# Mutations in a helical minibinder against a Thermodesulfobacteriaceae nucleotidyltransferase domain

The surface covered by the binder combined two hydrophobic patches with charged residues along their edges. It belonged to a nucleotidyltransferase domain-containing protein from Thermodesulfobacteriaceae, and the minibinder was 65 residues long. All structures and outcomes described here are computational predictions that have not been checked in the laboratory.

Target sequence: MPVKTGLAEKRKIYLKKNLEKLLPRFEKLNPEKVILFGSLAKGNIHKESDIDLIIIVKDIPSKFLQRLEKVYNILDPDFSVDILVYTPEEIEKMKEKNPFIKKALEEGIVLYERKS

Starting binder: MSREEKERRVRVLYEYIRRYMEELIEVLRRSPPGDEEARDYRAFLRGEIAILREEYREAEEELAQ

Backbone model:
């Protein structure tokens, strides 16, 4: 059993180390908010777990691919990370229509929030 | 936009559709009946796939011009 427990603990350390690399880079996006969700946020980590982020940004391209390219170019991760990007207007609509997103926002951990 | 860049957009959008489709199938296979979280996640994935498919159609039309 220790070997299997050790794999999950190694994954947790790896993910936290990679998350720490991203923290100083969030500001470059000028986001309203960055939220960690999924298994890392819940503490329910296994060997296949990844970092899951919701990023809320006012001024981003409307098209999916252009939006992701902008975010990935700025964050420049050298590891696997799943990123959902929305404007404030879009995230409010998603909360109303999409129980998955609503729950992710309720259970997520705020990693960055713009101060007024 | 160059023809090469239009071709790249088509390929990348197709790959994202494929990845989301595979995730949707996997969630369906592993989800027990009545799993509300899995149901909500599948609905989310279907919505994202719909957006990607529309952008893919647009990219194909631009490439064909």
């Amino acid at each position: 059993m220790p070997v299997k427990t050790g794999l999950a603990e190694k994954r947790k350390i790896y993910l936290k180390k990679n998350l720490e690399k991203l923290l100083p880079r969030f500001e470059k996006l000028n986001p309203e908010k960055v939220i960690l969700f999924g298994s890392l946020a819940k503490g329910n980590i296994h060997k296949e777990s990844d970092i899951d982020l919701i990023i809320i940004v006012k001024d981003i391209p409307s098209k999916f691919l252009q939006r992701l390219e902008k975010v990935y170019n700025i964050l420049d991760p050298d590891f696997s990370v799943d990123i959902l990007v929305y404007t404030p207007e879009e995230i409010e609509k998603m909360k109303e229509k999409n129980p998955f997103i609503k729950k992710a926002l309720e259970e997520g951990i705020v990693l960055y929030e713009r101060k007024s | 936009m160059s023809r090469e860049e239009k071709e790249r957009r088509v390929r990348v959008l197709y790959e994202y559709i494929r990845r989301y489709m595979e995730e949707l199938i996997e969630v369906l296979r592993r989800s027990p009946p009545g799993d509300e979280e899995a149901r909500d996640y599948r609905a989310f994935l279907r919505g994202e796939i719909a957006i990607l498919r529309e952008e893919y159609r647009e990219a194909e039309e631009e490439l064909a011009q």

One patch, formed by target Phe64, Leu65 and Leu68, met Arg9, Val12, Leu13 and Tyr16 from the binder's first helix and Leu52 and Glu55 from its second. The other, formed by target Leu84, Met94, Pro99, Phe100 and Ile101, met binder Asp40, Tyr41 and Phe44. Binder Arg8, Glu37 and Glu58 formed salt bridges with target Glu69, Lys103 and Lys63, respectively.

Each candidate was made from, and compared with, the best design at that point, called the parent sequence. All mutations were in the binder.

## Arg30Lys

Arg30Lys was predicted to be tolerated. Neither side chain made a steady contact with the target, and the exchange preserved the positive charge, so there was probably little to gain or lose. The parent sequence was kept.

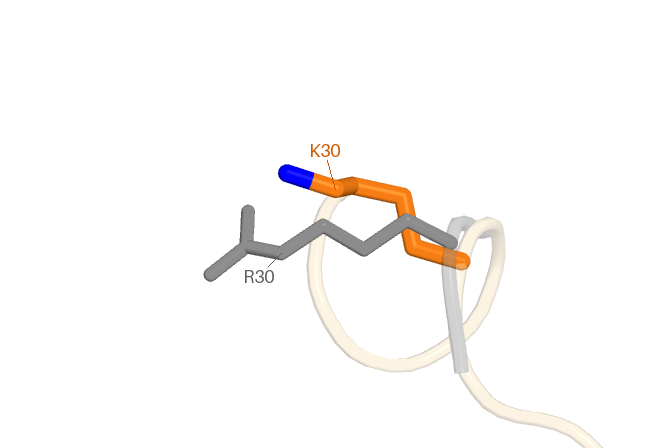
Arg30Lys, with the old side chain in gray and the new one in orange; target residues, blue in these close-ups, are too distant to appear here. Only one of the repeated predictions is pictured each time, with dashes for its possible hydrogen bonds; some don't hold up in repeat predictions, and the text doesn't count them.

## Arg19Lys

Predicted binding was essentially unchanged by Arg19Lys. The lysine formed a salt bridge with target Asp82 that the arginine had not held, while binder Leu13 lost its contact with target Leu65. The gain and the loss may have offset each other, and the mutation was not adopted.

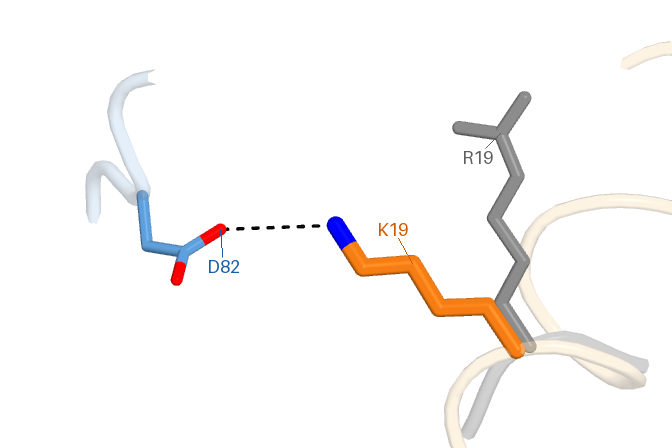
Arg19Lys beside target Asp82.

## Glu55Val

Glu55Val was predicted to be severely damaging. In the second helix, the glutamate had rested against target Lys63 and Phe64 and hydrogen-bonded to the Phe64 backbone. With valine, the binder could no longer be placed reliably. A short, nonpolar side chain cannot supply that hydrogen bond, which suggested that the bond helped to position the helix.

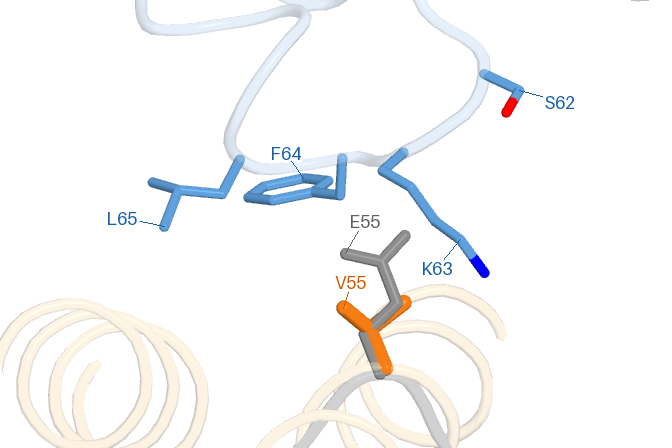
Glu55Val superimposed on the parent's pose, with target Ser62, Lys63, Phe64 and Leu65.

## Glu48Leu

The Glu48Leu candidate was a better predicted binder. The binder's glutamate had only grazed target Phe64, Tyr86 and Met94, whereas leucine packed against Phe64. A carboxylate is costly to shield from water among such residues, so a hydrophobic side chain probably suited the site better. This candidate became the parent sequence.

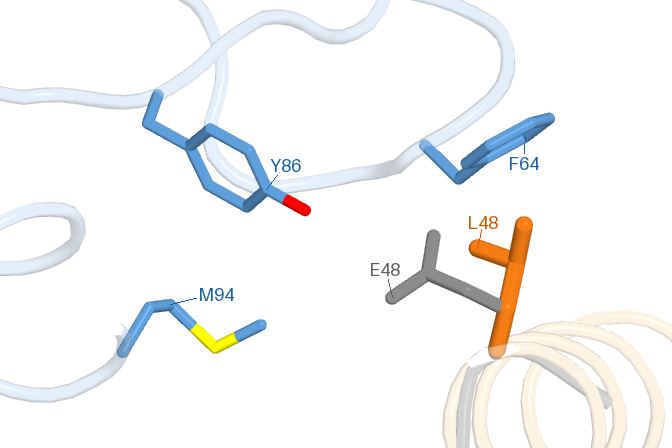
Glu48Leu with target Phe64, Tyr86 and Met94.

## Arg9Leu/Val12Leu/Leu13Tyr/Glu55Ser

Arg9Leu/Val12Leu/Leu13Tyr/Glu55Ser gave a far poorer predicted binder, for which no dependable binding arrangement emerged. Binder Arg9, Val12 and Leu13 had all touched target Leu65, and Glu55 had been hydrogen-bonded to the backbone of target Phe64 and Leu65. Larger residues at 12 and 13 may have crowded the leucine, and serine may have been too short to reach the backbone, but these effects could not be separated.

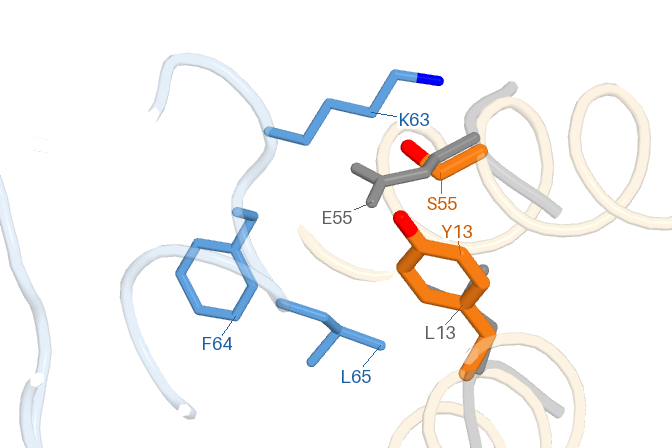
Glu55Ser and Leu13Tyr with target Lys63, Phe64 and Leu65.

## Tyr41Lys

Tyr41Lys was predicted to be damaging. Like the tyrosine, the lysine lay against target Phe100, so the contact itself survived. A flexible, charged chain probably covered the phenyl ring less effectively than a broad aromatic side chain had. The tyrosine was retained.

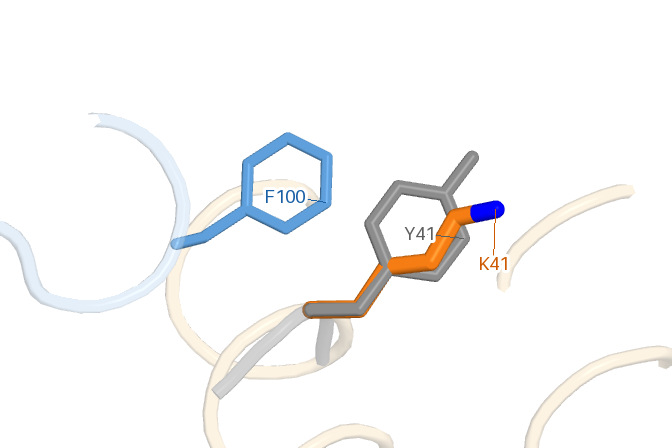
Tyr41Lys next to target Phe100.

## Arg8Glu/Val12Arg/Tyr20Lys/Ile49Leu

Together, Arg8Glu/Val12Arg/Tyr20Lys/Ile49Leu made a poorer predicted binder. Glu8 lost the salt bridge to target Glu69, which Arg12 took over, and Lys20 paired with target Asp82 where the tyrosine had only brushed target Phe64. Position 49 had no steady target contact with either residue. Binder positions 9 and 12 both stopped packing against target Leu65. The new ion pairs apparently did not repay the losses, although no single mutation could be blamed.

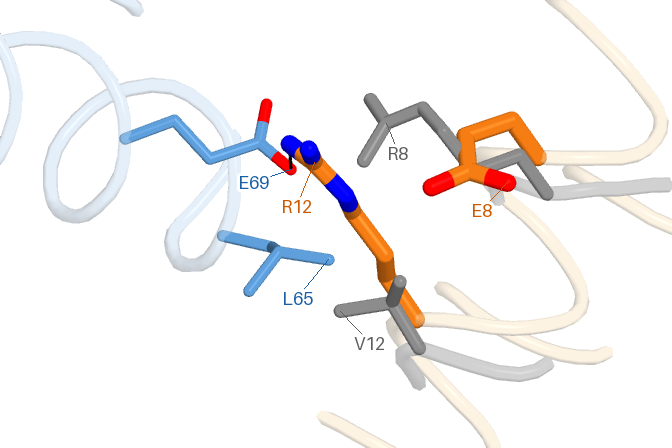
Val12Arg and Arg8Glu with target Leu65 and Glu69.

## Glu62Ala

Glu62Ala was predicted to be neutral. This position, near the end of the binder's second helix, had no stable contact with the target before or after, and alanine is readily accommodated in helices. The parent sequence remained in place.

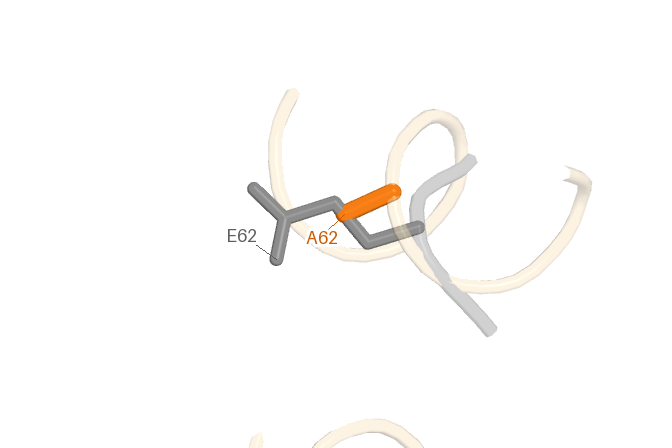
Glu62Ala, with no target residue near enough to be shown.

## Arg9Phe

With Arg9Phe, the candidate was a poorer predicted binder. The phenylalanine kept the arginine's contact with target Leu65 and also touched target Gln66, so the contacts did not explain the decline. Possibly this site favored a side chain with a nonpolar stem and a charged tip over a rigid ring.

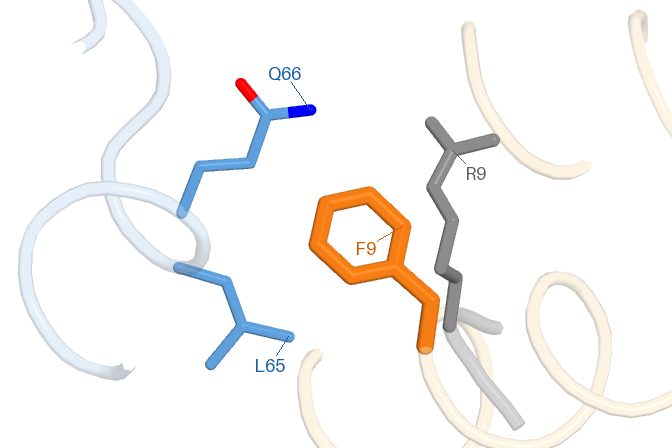
Arg9Phe with target Leu65 and Gln66.

## Arg19Gln/Glu37Met/Phe44Met/Glu58Arg

The combination Arg19Gln/Glu37Met/Phe44Met/Glu58Arg was predicted to be highly damaging, and its position on the target became uncertain. Binder Arg19 had lacked a steady partner, but Phe44 had nestled among target Leu84, Met94, Asn98, Phe100 and Ile101. Binder Glu37 had paired with target Lys42 and Lys103, and Glu58 with target Lys63. Replacing the ring, removing one negative charge and reversing another could each have contributed.

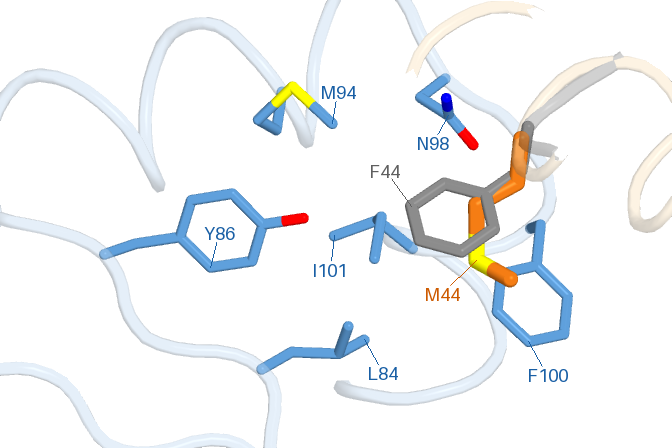
Phe44Met overlaid on the parent's pose, with target Leu84, Tyr86, Met94, Asn98, Phe100 and Ile101.

## Arg8His

Arg8His produced a poorer predicted binder. Histidine, shorter than arginine and mostly uncharged at neutral pH, did not maintain the salt bridge to target Glu69. Elsewhere, binder Glu37 lost its packing against target Lys103, and Glu55 lost its hydrogen bond to the target Leu65 backbone. The ion pair in the first helix may therefore have steadied the wider interface.

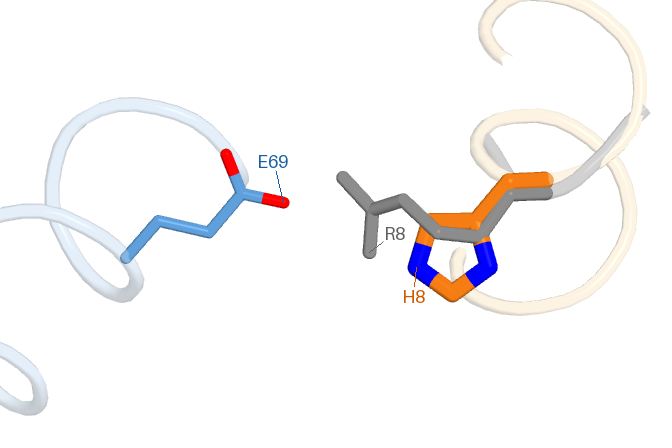
Arg8His near target Glu69.

## Leu52Ile

Leu52Ile was predicted to be advantageous. Both isomers packed against target Phe64, and the candidate actually lost the packing of binder Leu48 on Phe64 and of binder Glu37 on target Lys103. The contacts thus did not account for the gain, though the branching of isoleucine may have fitted the ring more closely. The mutation was carried into the parent sequence.

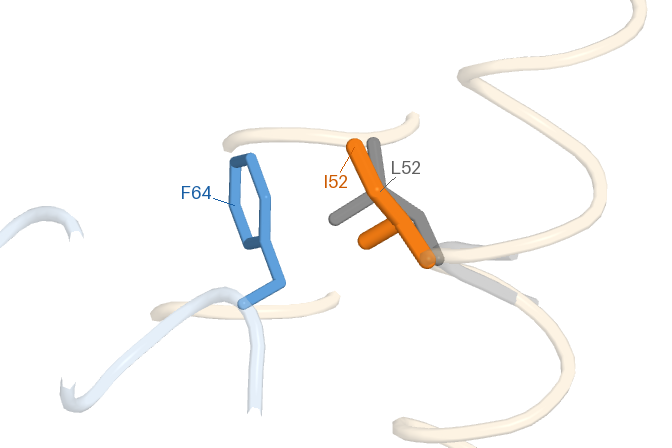
Leu52Ile against target Phe64.

## Arg3Gln

The Arg3Gln mutation was predicted to be tolerated, without clear benefit. Neither residue engaged the target steadily from this position at the start of the first helix, so the charge there appeared dispensable. The parent sequence was left unchanged.

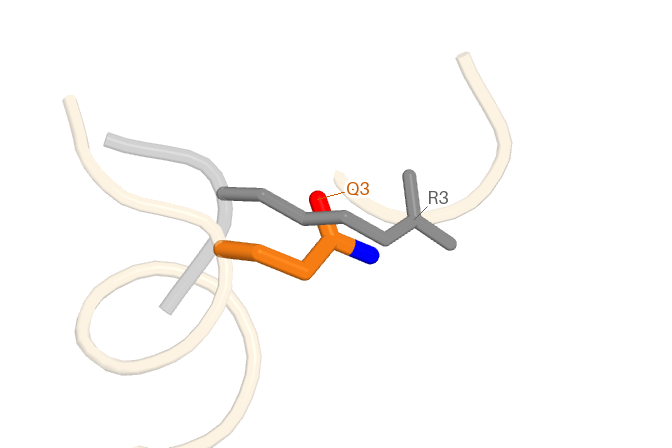
Arg3Gln, with no target residue within drawing distance.

## Ile52Ser

Ile52Ser yielded a much poorer predicted binder. The isoleucine had lain against target Phe64, and with serine no convincing complex was obtained. A small hydroxyl-bearing side chain would probably leave that ring poorly covered. Taken with the leucine and isoleucine results, this pointed to a need for hydrophobic bulk at position 52.

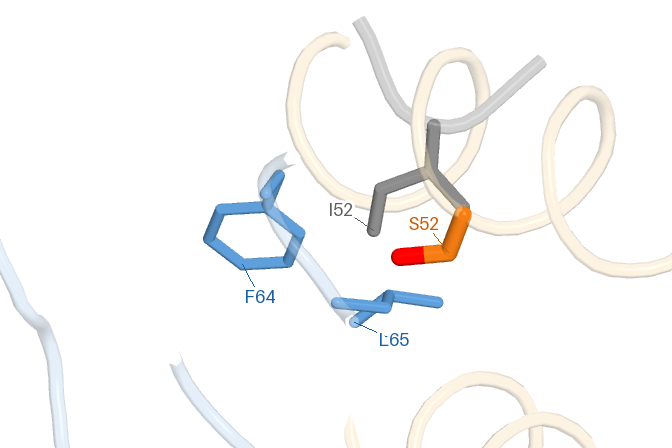
Ile52Ser with target Phe64 and Leu65.

## Val12Ala/Arg19Lys/Glu23Ser/Glu26Asp

Val12Ala/Arg19Lys/Glu23Ser/Glu26Asp was predicted to be advantageous. Ala12 still touched target Leu65, and Lys19 kept a salt bridge to target Asp82 that Arg19 had by then acquired. Positions 23 and 26 had no steady target partners before or after. Binder Tyr16 gained contact with target Leu65, and Leu48 regained target Phe64. The smaller alanine may have let the first helix settle closer, but its effect was not isolated. All four mutations entered the parent sequence.

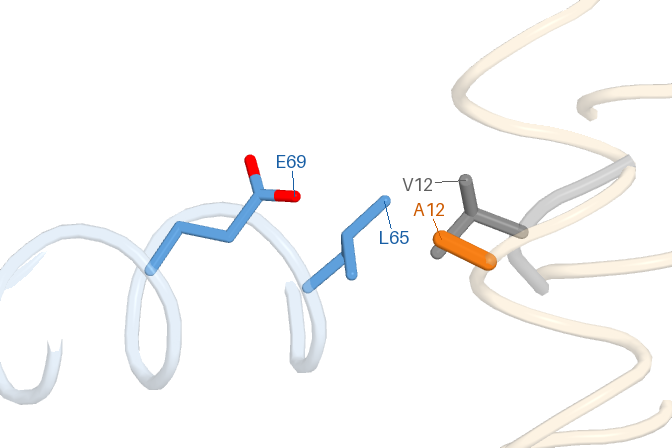
Val12Ala with target Leu65 and Glu69.

## Tyr41Ile

Tyr41Ile was predicted to be strongly damaging. The tyrosine had packed against target Phe100, whereas the isoleucine candidate had no well-defined placement. Hydrophobicity alone was evidently insufficient. Since lysine had been less harmful in an earlier parent, reach may have mattered as well as aromatic character, and the short, branched isoleucine offered neither.

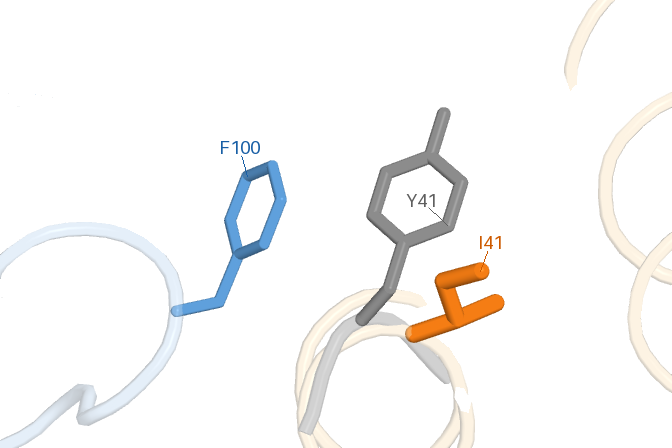
Tyr41Ile placed on the parent's pose, beside target Phe100.

## Lys19Arg/Arg30Glu/Tyr41Ala/Ile52Leu

The Lys19Arg/Arg30Glu/Tyr41Ala/Ile52Leu candidate was a far poorer predicted binder and could not be positioned with confidence. Positions 19 and 52, which had contacted target Asp82 and Phe64, reverted to residues that earlier parents had accommodated. In this parent, binder Arg30 was hydrogen-bonded to target His46 and paired with target Glu48, which a glutamate would tend to repel. Tyr41Ala removed the ring that had met target Phe100. These two mutations were the likelier causes, although their shares were unknown.

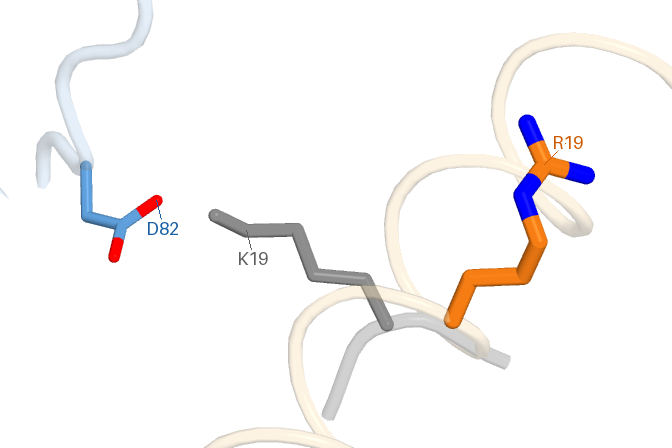
Lys19Arg modelled on the parent's pose, near target Asp82.

## The best design

The best design carried Val12Ala/Arg19Lys/Glu23Ser/Glu26Asp/Glu48Leu/Leu52Ile. It was a far better predicted binder than the starting design, and its interface was modelled with confidence.

Final binder: MSREEKERRVRALYEYIRKYMESLIDVLRRSPPGDEEARDYRAFLRGLIAIIREEYREAEEELAQ

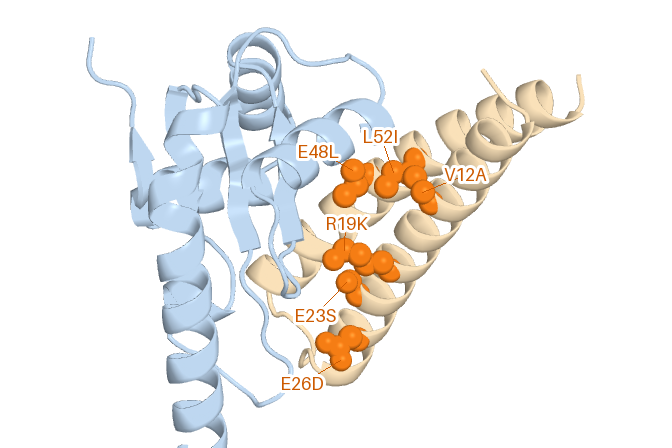
The final complex, with the target in pale blue, the binder in pale orange and side chains that differ from the start as orange spheres.

## What the predictions favored on this target

The predictions favored close hydrophobic coverage of both patches. Target Phe64 was best served by aliphatic side chains, leucine at binder position 48 and isoleucine at 52, with Tyr16 spanning target Phe64, Leu65 and Leu68. Binder Arg9, Ala12 and Leu13 also covered Leu65, although alanine was only tested alongside other mutations. At the second patch, Tyr41 was preferred against target Phe100, and Phe44 sat among target Leu84, Met94, Phe100 and Ile101; the latter was never mutated alone.

Among polar positions, single mutations most clearly supported binder Glu55, which hydrogen-bonded to the target backbone at Phe64 and Leu65, and Arg8, which paired with target Glu69. The best design also matched binder Lys19 to target Asp82, Arg30 to target His46 and Glu48, Glu37 to target Lys42 and Lys103, and Glu58 to target Lys63, but the individual value of these pairs was not established.

The predictions argued against shortening position 55 or making it nonpolar, placing a small polar residue at 52, and giving up the ring at 41 or the arginines at 8 and 9. Positions 3 and 62 accepted the substitutions tried. An added salt bridge or contact was not in itself enough to improve predicted binding, and the new salt bridges that came with lost packing on target Leu65 brought no net benefit.